# Substitutions in a nanobody modelled against a bacterial acylphosphatase

The nanobody (VHH) covered a surface of bacterial acylphosphatase made up of one face of a helix, the glycine-rich loop leading into it, a nearby arginine-bearing turn and the C-terminal end of the chain. Exposed tyrosines and arginines made this patch both aromatic and positively charged.

Target sequence: MMEEKTSPATGRIRKHVWYSGHVQGVGFRYTAHRLAQRYGVAGFVRNLRDGRVELVAEGQPSEVEAFLNAVSQAMAGYITHQETVCESPEGLTHFRIAY

Starting nanobody: EVQLVESGGGLVKPGGSLRLSCAASGFTFSRYDMAWFRQAPGKEREFVSAILWGGNTFYADSVKGRFTISRDNAKNSLYLQMNSLRAEDTAVYYCAAERGINDEDDDDEEDSYWGQGTLVTVSS

Modelled complex:
Amino acid sequence: MMEEKTSPATGRIRKHVWYSGHVQGVGFRYTAHRLAQRYGVAGFVRNLRDGRVELVAEGQPSEVEAFLNAVSQAMAGYITHQETVCESPEGLTHFRIAY
Amino acid sequence: EVQLVESGGGLVKPGGSLRLSCAASGFTFSRYDMAWFRQAPGKEREFVSAILWGGNTFYADSVKGRFTISRDNAKNSLYLQMNSLRAEDTAVYYCAAERGINDEDDDDEEDSYWGQGTLVTVSS
């Protein structure tokens, strides 16, 4: 697991994830959006032209991890590969679906 | 030229209903996922509802059970039936289109398009 990059002022982290597989057209983004409401994370989710789904989550480390685990569990049958990068938080405040 | 033109907004009392329409032109409507977003004053634009090119529908929790999305591919139109309206539904409502089918024959179409919005005000 990558080391977390936390903000000194807030303790928040940012994870950037790319999902591959049959991930578009199956309700992935809408599922992620609903889950984000439960876990108190900010960020976005969008479809990429190459067929992947891109997701960013910012929040407290435990909330971000729980959220990402929930997304992976909900969409497990559709995901064949994912890449995750830890990044410095940008101060996002809401989780949105981006087009 | 691609256009998405929303209509049907207006002033309505709490508990009332409105039906929004979005007329689309300039792209292959039946191949796109369609959605409604909204933006209230002082807030960020938020997802309301989507209907995929295959017909599956999704709703934000805040509108589920009150709003119904539909589409008519023969008329190149998207609709949002809004019932049991509340003050918190006051916003500019936007029609959006996103490519649903990645077809090699579509190289010249954009990934997404947005309308200019129609205002819905829910107030006594």

Residues were numbered sequentially along each chain, not by an antibody scheme. In the starting design, binder residues A35, F37, A96, E98 and S112 surrounded the target's terminal Y99, while binder F47, A50 and F58 lay against target Y30. Binder E98, D61 and D111 formed salt bridges with target R29, R34 and R49, respectively.

All structures were predicted, and changes in binding were scored by a computational model rather than measured. Each candidate added one substitution to the running best and was compared with it.

## A35F

Binder A35, in CDR1, rested against target Y99. Replacing it with phenylalanine was predicted to be severely damaging. The nanobody could not be placed reliably on the target, so no new contacts could be assigned. The ring may have been too large for the space beside the tyrosine.

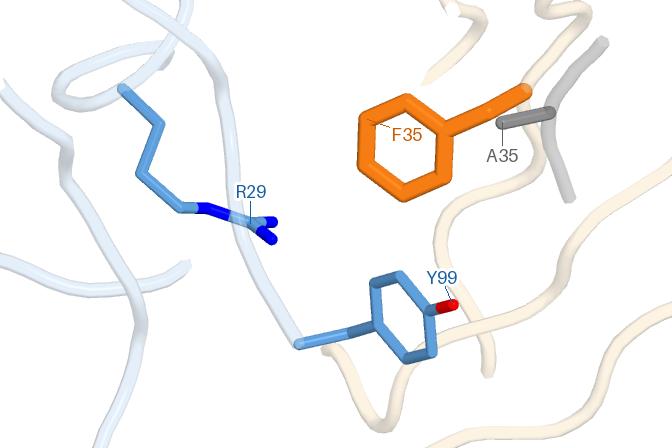
The A35F substitution is shown with target R29 and Y99, with the old side chain in gray, the new one in orange and target residues in blue. In every panel, a dashed line is a polar contact in that particular model; the discussion ignores those that don't recur across predictions.

## S112E

In CDR3, binder S112 also touched target Y99. The candidate with glutamate here was far inferior by the score. E112 still met the tyrosine, but the nanobody shifted, binder A35 lost target Y99, and binder L52 moved from target G25 to Y30. A new hydrogen bond from binder E98 to target N47 apparently did not compensate for the altered seating.

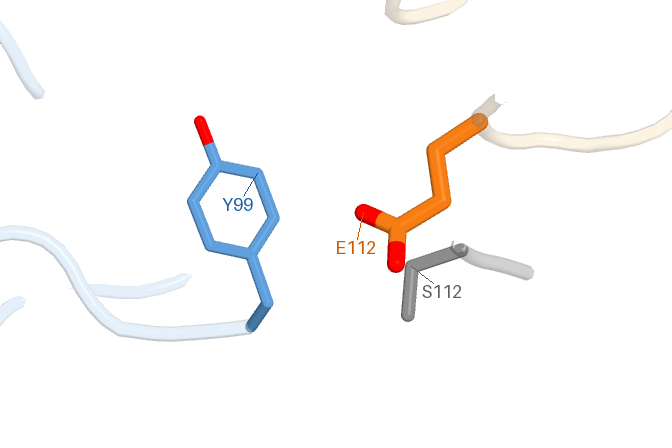
The S112E substitution is shown beside target Y99.

## S112F

The same serine next to target Y99 was changed to phenylalanine. This substitution was predicted to be strongly damaging. Although F112 lay against the tyrosine, the pose moved, separating binder A35 from target Y99 and binder L52 from target G25. Similar results with an acidic and an aromatic side chain pointed to size as the likely problem.

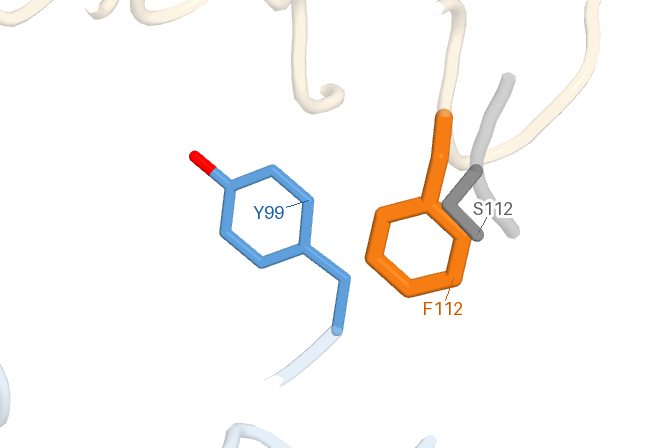
Target Y99 is drawn next to the S112F substitution.

## S112I

Isoleucine put a branched aliphatic group in place of binder S112 and its contact with target Y99. By the score the candidate was inferior, though less severely than the previous two. I112 kept the contact, and binder L52 reached target V26 and Y30 instead of G25. The nanobody again shifted and its A35 left the tyrosine, consistent with limited room at position 112.

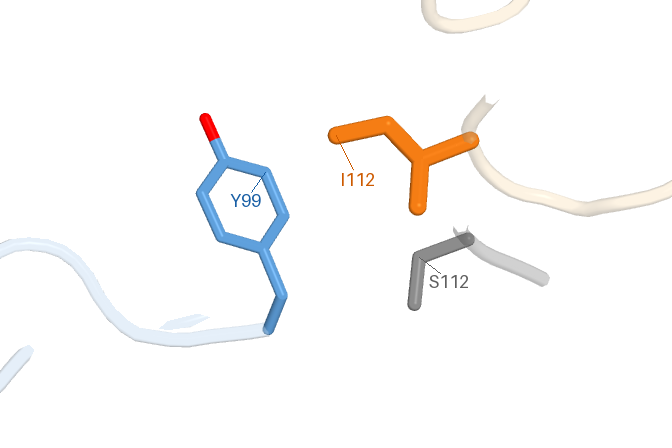
This close-up shows S112I with target Y99.

## A50M

Binder A50, in CDR2, sat against target Y30 and was lengthened to methionine. The predicted effect was highly damaging. No dependable binding orientation emerged, which left the cause uncertain. With binder F47 and F58 already on that tyrosine, there may have been no space for a long side chain.

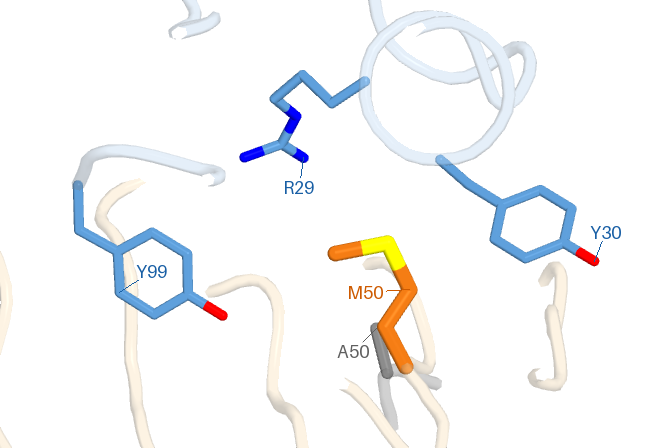
The A50M substitution is shown with target R29, Y30 and Y99.

## A96S

Serine added a hydroxyl to binder A96, a CDR3 residue in contact with target Y99. The resulting candidate was inferior by the score. S96 made no persistent contact with the target, and binder A35 also lost the tyrosine. A polar group probably suited this position less well than a plain methyl, since burying a hydroxyl is costly without a hydrogen-bond partner.

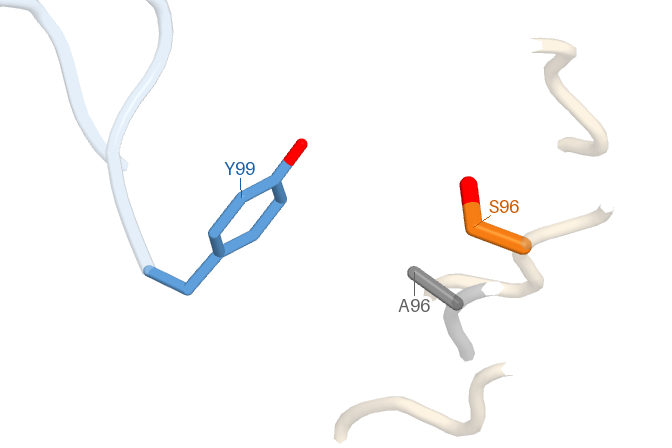
The A96S substitution appears alongside target Y99.

## L52S

Binder L52, in CDR2, leaned on target G25. Shortening it to serine was predicted to be very damaging, and the starting design remained the running best. S52 had no lasting contact with the target, although binder D33 gained a salt bridge to target R29. The loss of nonpolar cover over the glycine-rich loop likely outweighed that gain.

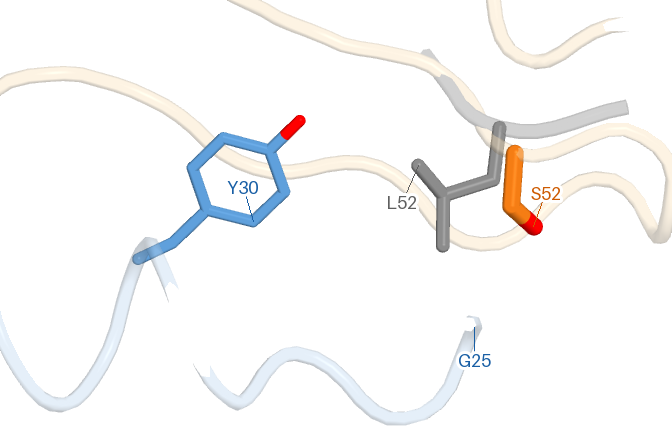
Target G25 and Y30 are drawn around the L52S substitution.

## D33E

Binder D33, in CDR1, only grazed target R29 and was extended to glutamate. This candidate was superior by the score and became the running best. E33 formed a salt bridge with target R29 and a hydrogen bond with target Y30, while binder K64 no longer sat near the similarly charged target R34. The extra methylene probably brought the carboxylate within comfortable reach of both partners.

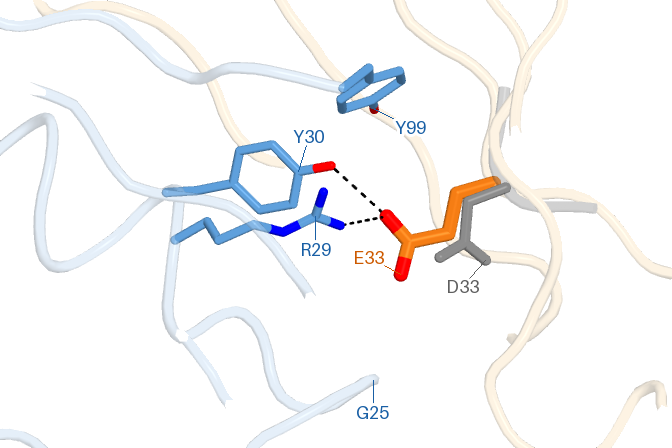
The D33E substitution is shown with target G25, R29, Y30 and Y99.

## E98D

Binder E98, in CDR3, paired with target R29 and touched target Y99. Shortening it to aspartate was predicted to be advantageous, making D33E/E98D the running best. D98 preserved both interactions. In addition, the backbone of binder G100 formed hydrogen bonds with target N47 and the backbone of target G25, and binder L52 gained contact with target Y30. The shorter acid may have drawn CDR3 closer to the surface.

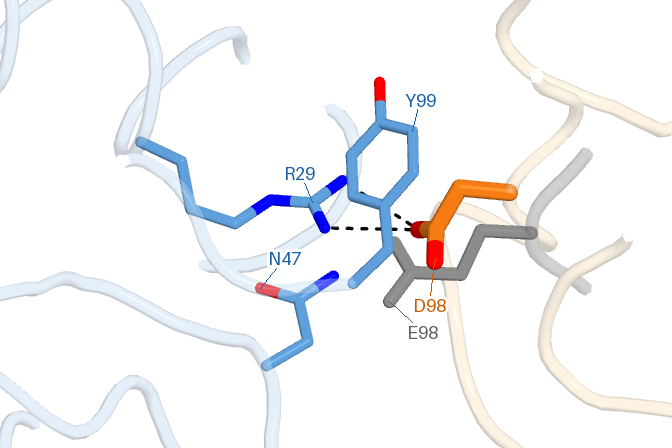
This view shows E98D with target R29, N47 and Y99.

## D98W

Tryptophan next replaced binder D98, which held the salt bridge to target R29 and lay against target Y99. The score placed this candidate as far inferior to the running best. W98 spread across target R29, Y30, I97 and Y99, but the salt bridge was gone, and binder A35, F37 and A96 all lost target Y99. The indole seemed to gain its contacts at the expense of both the charge pair and the tyrosine's pocket.

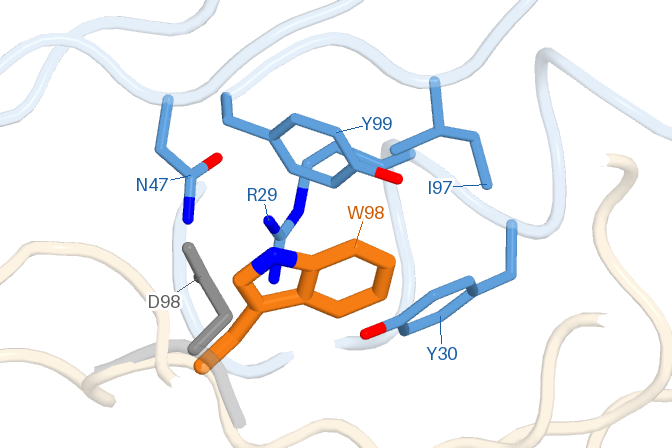
The D98W substitution is shown among target R29, Y30, N47, I97 and Y99.

## I101Y

In the running best, binder I101 of CDR3 lay along target Q24 and G25. Tyrosine here was predicted to be tolerated, with no clear gain, and was not kept. Y101 merely brushed target Q24, and binder N102 lost its hydrogen bond to the backbone of target L48 and its contact with target R49. These losses did not explain the essentially unchanged outcome.

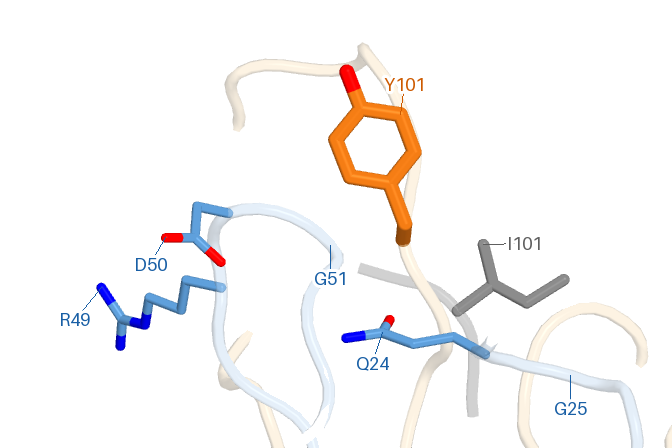
Target Q24, G25, R49, D50 and G51 are drawn with I101Y.

## S112R

Binder S112, by now only lightly touching target Y99, was exchanged for arginine. The substitution was predicted to be severely damaging. R112 made fuller contact with the tyrosine, but binder G100 lost its hydrogen bond to target N47, and binder N102 came away from target L48 and R49. As with the other replacements here, added bulk probably disturbed neighboring interactions, and a positive charge may also have suited this basic surface poorly.

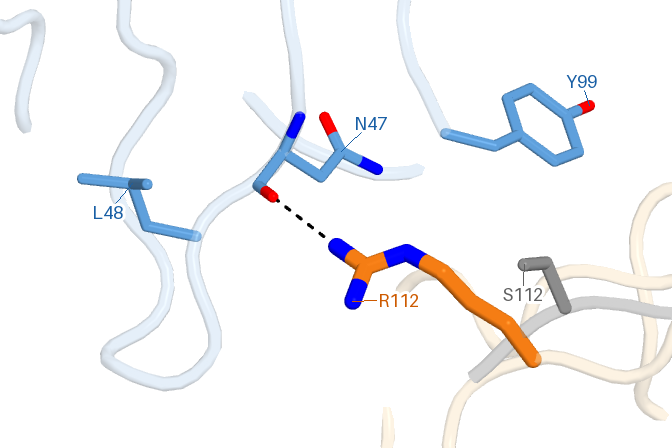
The S112R substitution is shown with target N47, L48 and Y99.

## F58L on D33E/E98D

Binder F58, in CDR2, covered target G27 and Y30. With leucine in its place, the candidate was far inferior by the score. L58 reached only the tyrosine, binder E33 lost its hydrogen bond to that residue, and binder F47 parted from target H33. The broad, flat ring appeared to span the start of the helix in a way leucine could not.

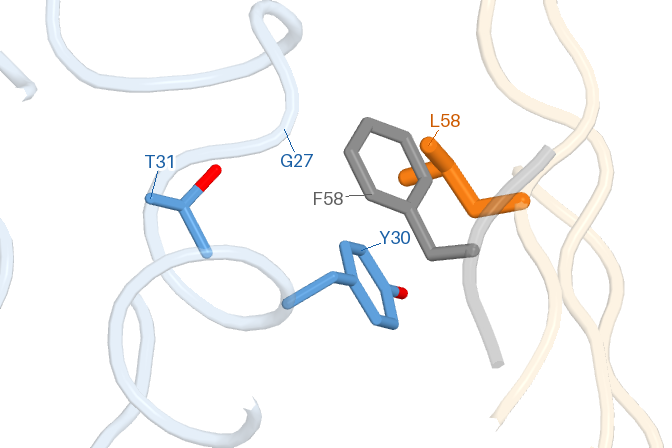
This close-up shows F58L with target G27, Y30 and T31.

## D111Q

Binder D111, in CDR3, formed a salt bridge with target R49 and was changed to neutral glutamine. The substitution was predicted to be advantageous, and D33E/E98D/D111Q became the running best. Q111 only skimmed target N47, L48 and R49. The backbone hydrogen bond to target N47 passed from binder G100 to binder R99, and target Q24 gained a hydrogen bond with binder N102 while losing contact with binder I101. The benefit may have come from this rearrangement of CDR3, since the glutamine's own contacts did not account for it.

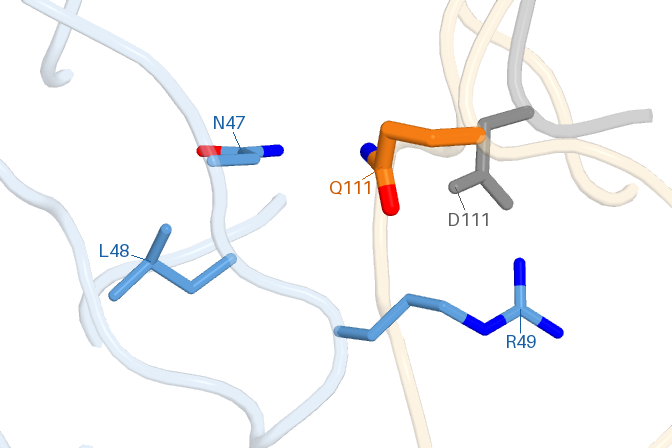
The D111Q substitution is shown beside target N47, L48 and R49.

## F58L on D33E/E98D/D111Q

Leucine was substituted again for binder F58, which still lay over target G27 and Y30. In this background it was also predicted to be highly damaging. L58 kept the tyrosine but lost the glycine, and binder F37 lost target I97. The contact with target G27 disappeared in both backgrounds, supporting the inference that the reach of the aromatic ring mattered.

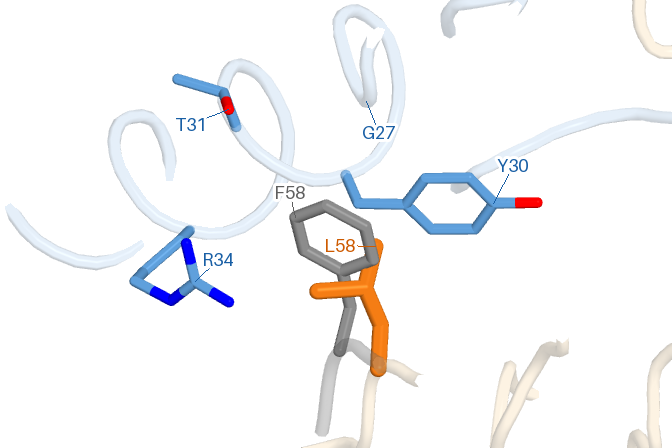
Target G27, Y30, T31 and R34 are drawn around F58L.

## E109D

Binder E109, in CDR3, was hydrogen-bonded through its backbone to target R49. The aspartate candidate was about level with the running best by the score and was not carried forward. D109 made the same bond, which probably depended little on side-chain length because it involved the main chain.

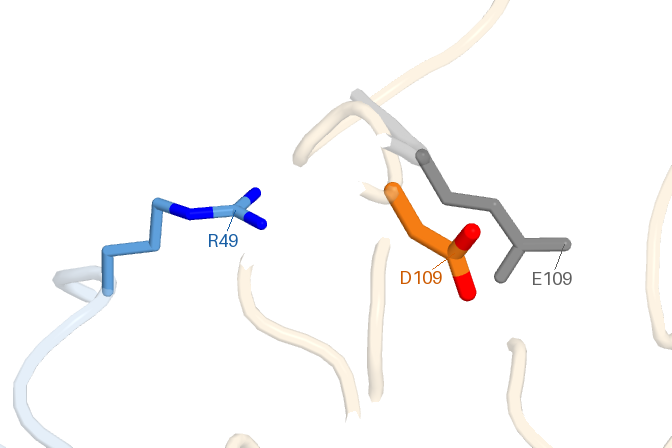
The E109D substitution appears with target R49.

## A96M

Binder A96, still against target Y99, was enlarged to methionine. This candidate proved far inferior by the score. M96 retained the contact, but binder A35 lost the tyrosine, binder F37 lost target I97, and the backbone bond to target N47 returned from binder R99 to G100. Together with the serine result, this suggested that the position needed a side chain both small and nonpolar.

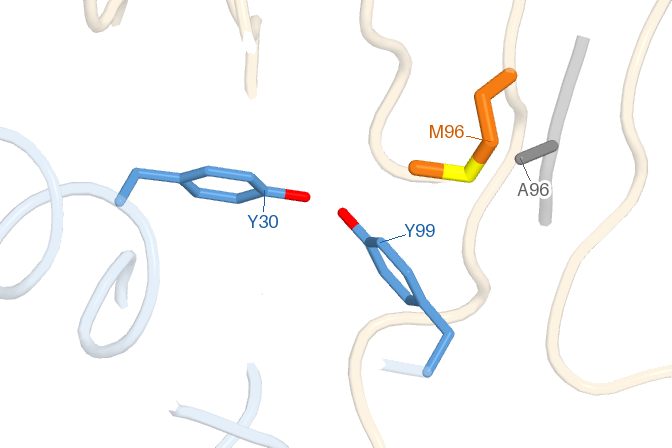
The A96M substitution is shown with target Y30 and Y99.

## D33E/E98D/D111Q and the preferences of the target

The best design overall carried D33E/E98D/D111Q. It was far superior to the starting nanobody by the score, and its interface was predicted with confidence.

Final nanobody: EVQLVESGGGLVKPGGSLRLSCAASGFTFSRYEMAWFRQAPGKEREFVSAILWGGNTFYADSVKGRFTISRDNAKNSLYLQMNSLRAEDTAVYYCAADRGINDEDDDDEEQSYWGQGTLVTVSS

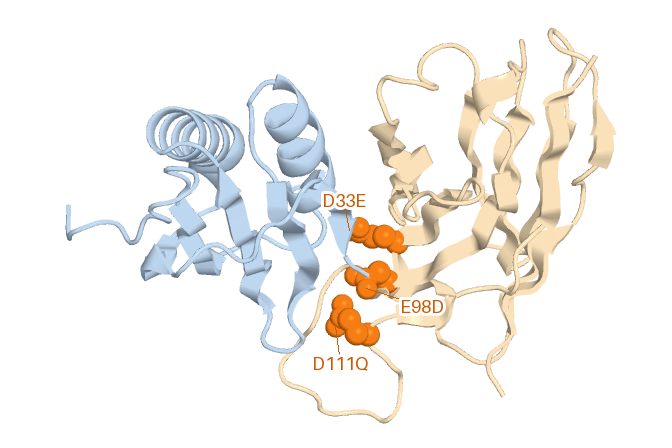
The whole final complex is shown with the target in pale blue, the binder in pale orange and the side chains of D33E/E98D/D111Q as orange spheres.

The predictions favored a close fit around the two target tyrosines. For target Y99, this meant small binder residues at A35, A96 and S112, alongside the aromatic framework residues F37 and W114. For target Y30 and the adjoining loop, it meant an aromatic F58, a nonpolar L52 and a small A50 on the binder, with framework F47 beside them. The framework residues were never varied, so their roles were inferred from contacts alone.

Target R29 was best served by acids of suitable length: glutamate at binder position 33 and aspartate at 98. Not every charge pair was needed, as glutamine was preferred at binder position 111, and binder D107 paired with target R49 in the final model. CDR3 also supplied backbone hydrogen bonds to target Q24, G25, N47 and R49.

The predictions disfavored added bulk at binder positions 35, 50, 96 and 112, a hydroxyl at 96, smaller side chains at 52 and 58, and a large aromatic in place of the acid at 98. They favored modest polar adjustments that left the packing around both tyrosines intact.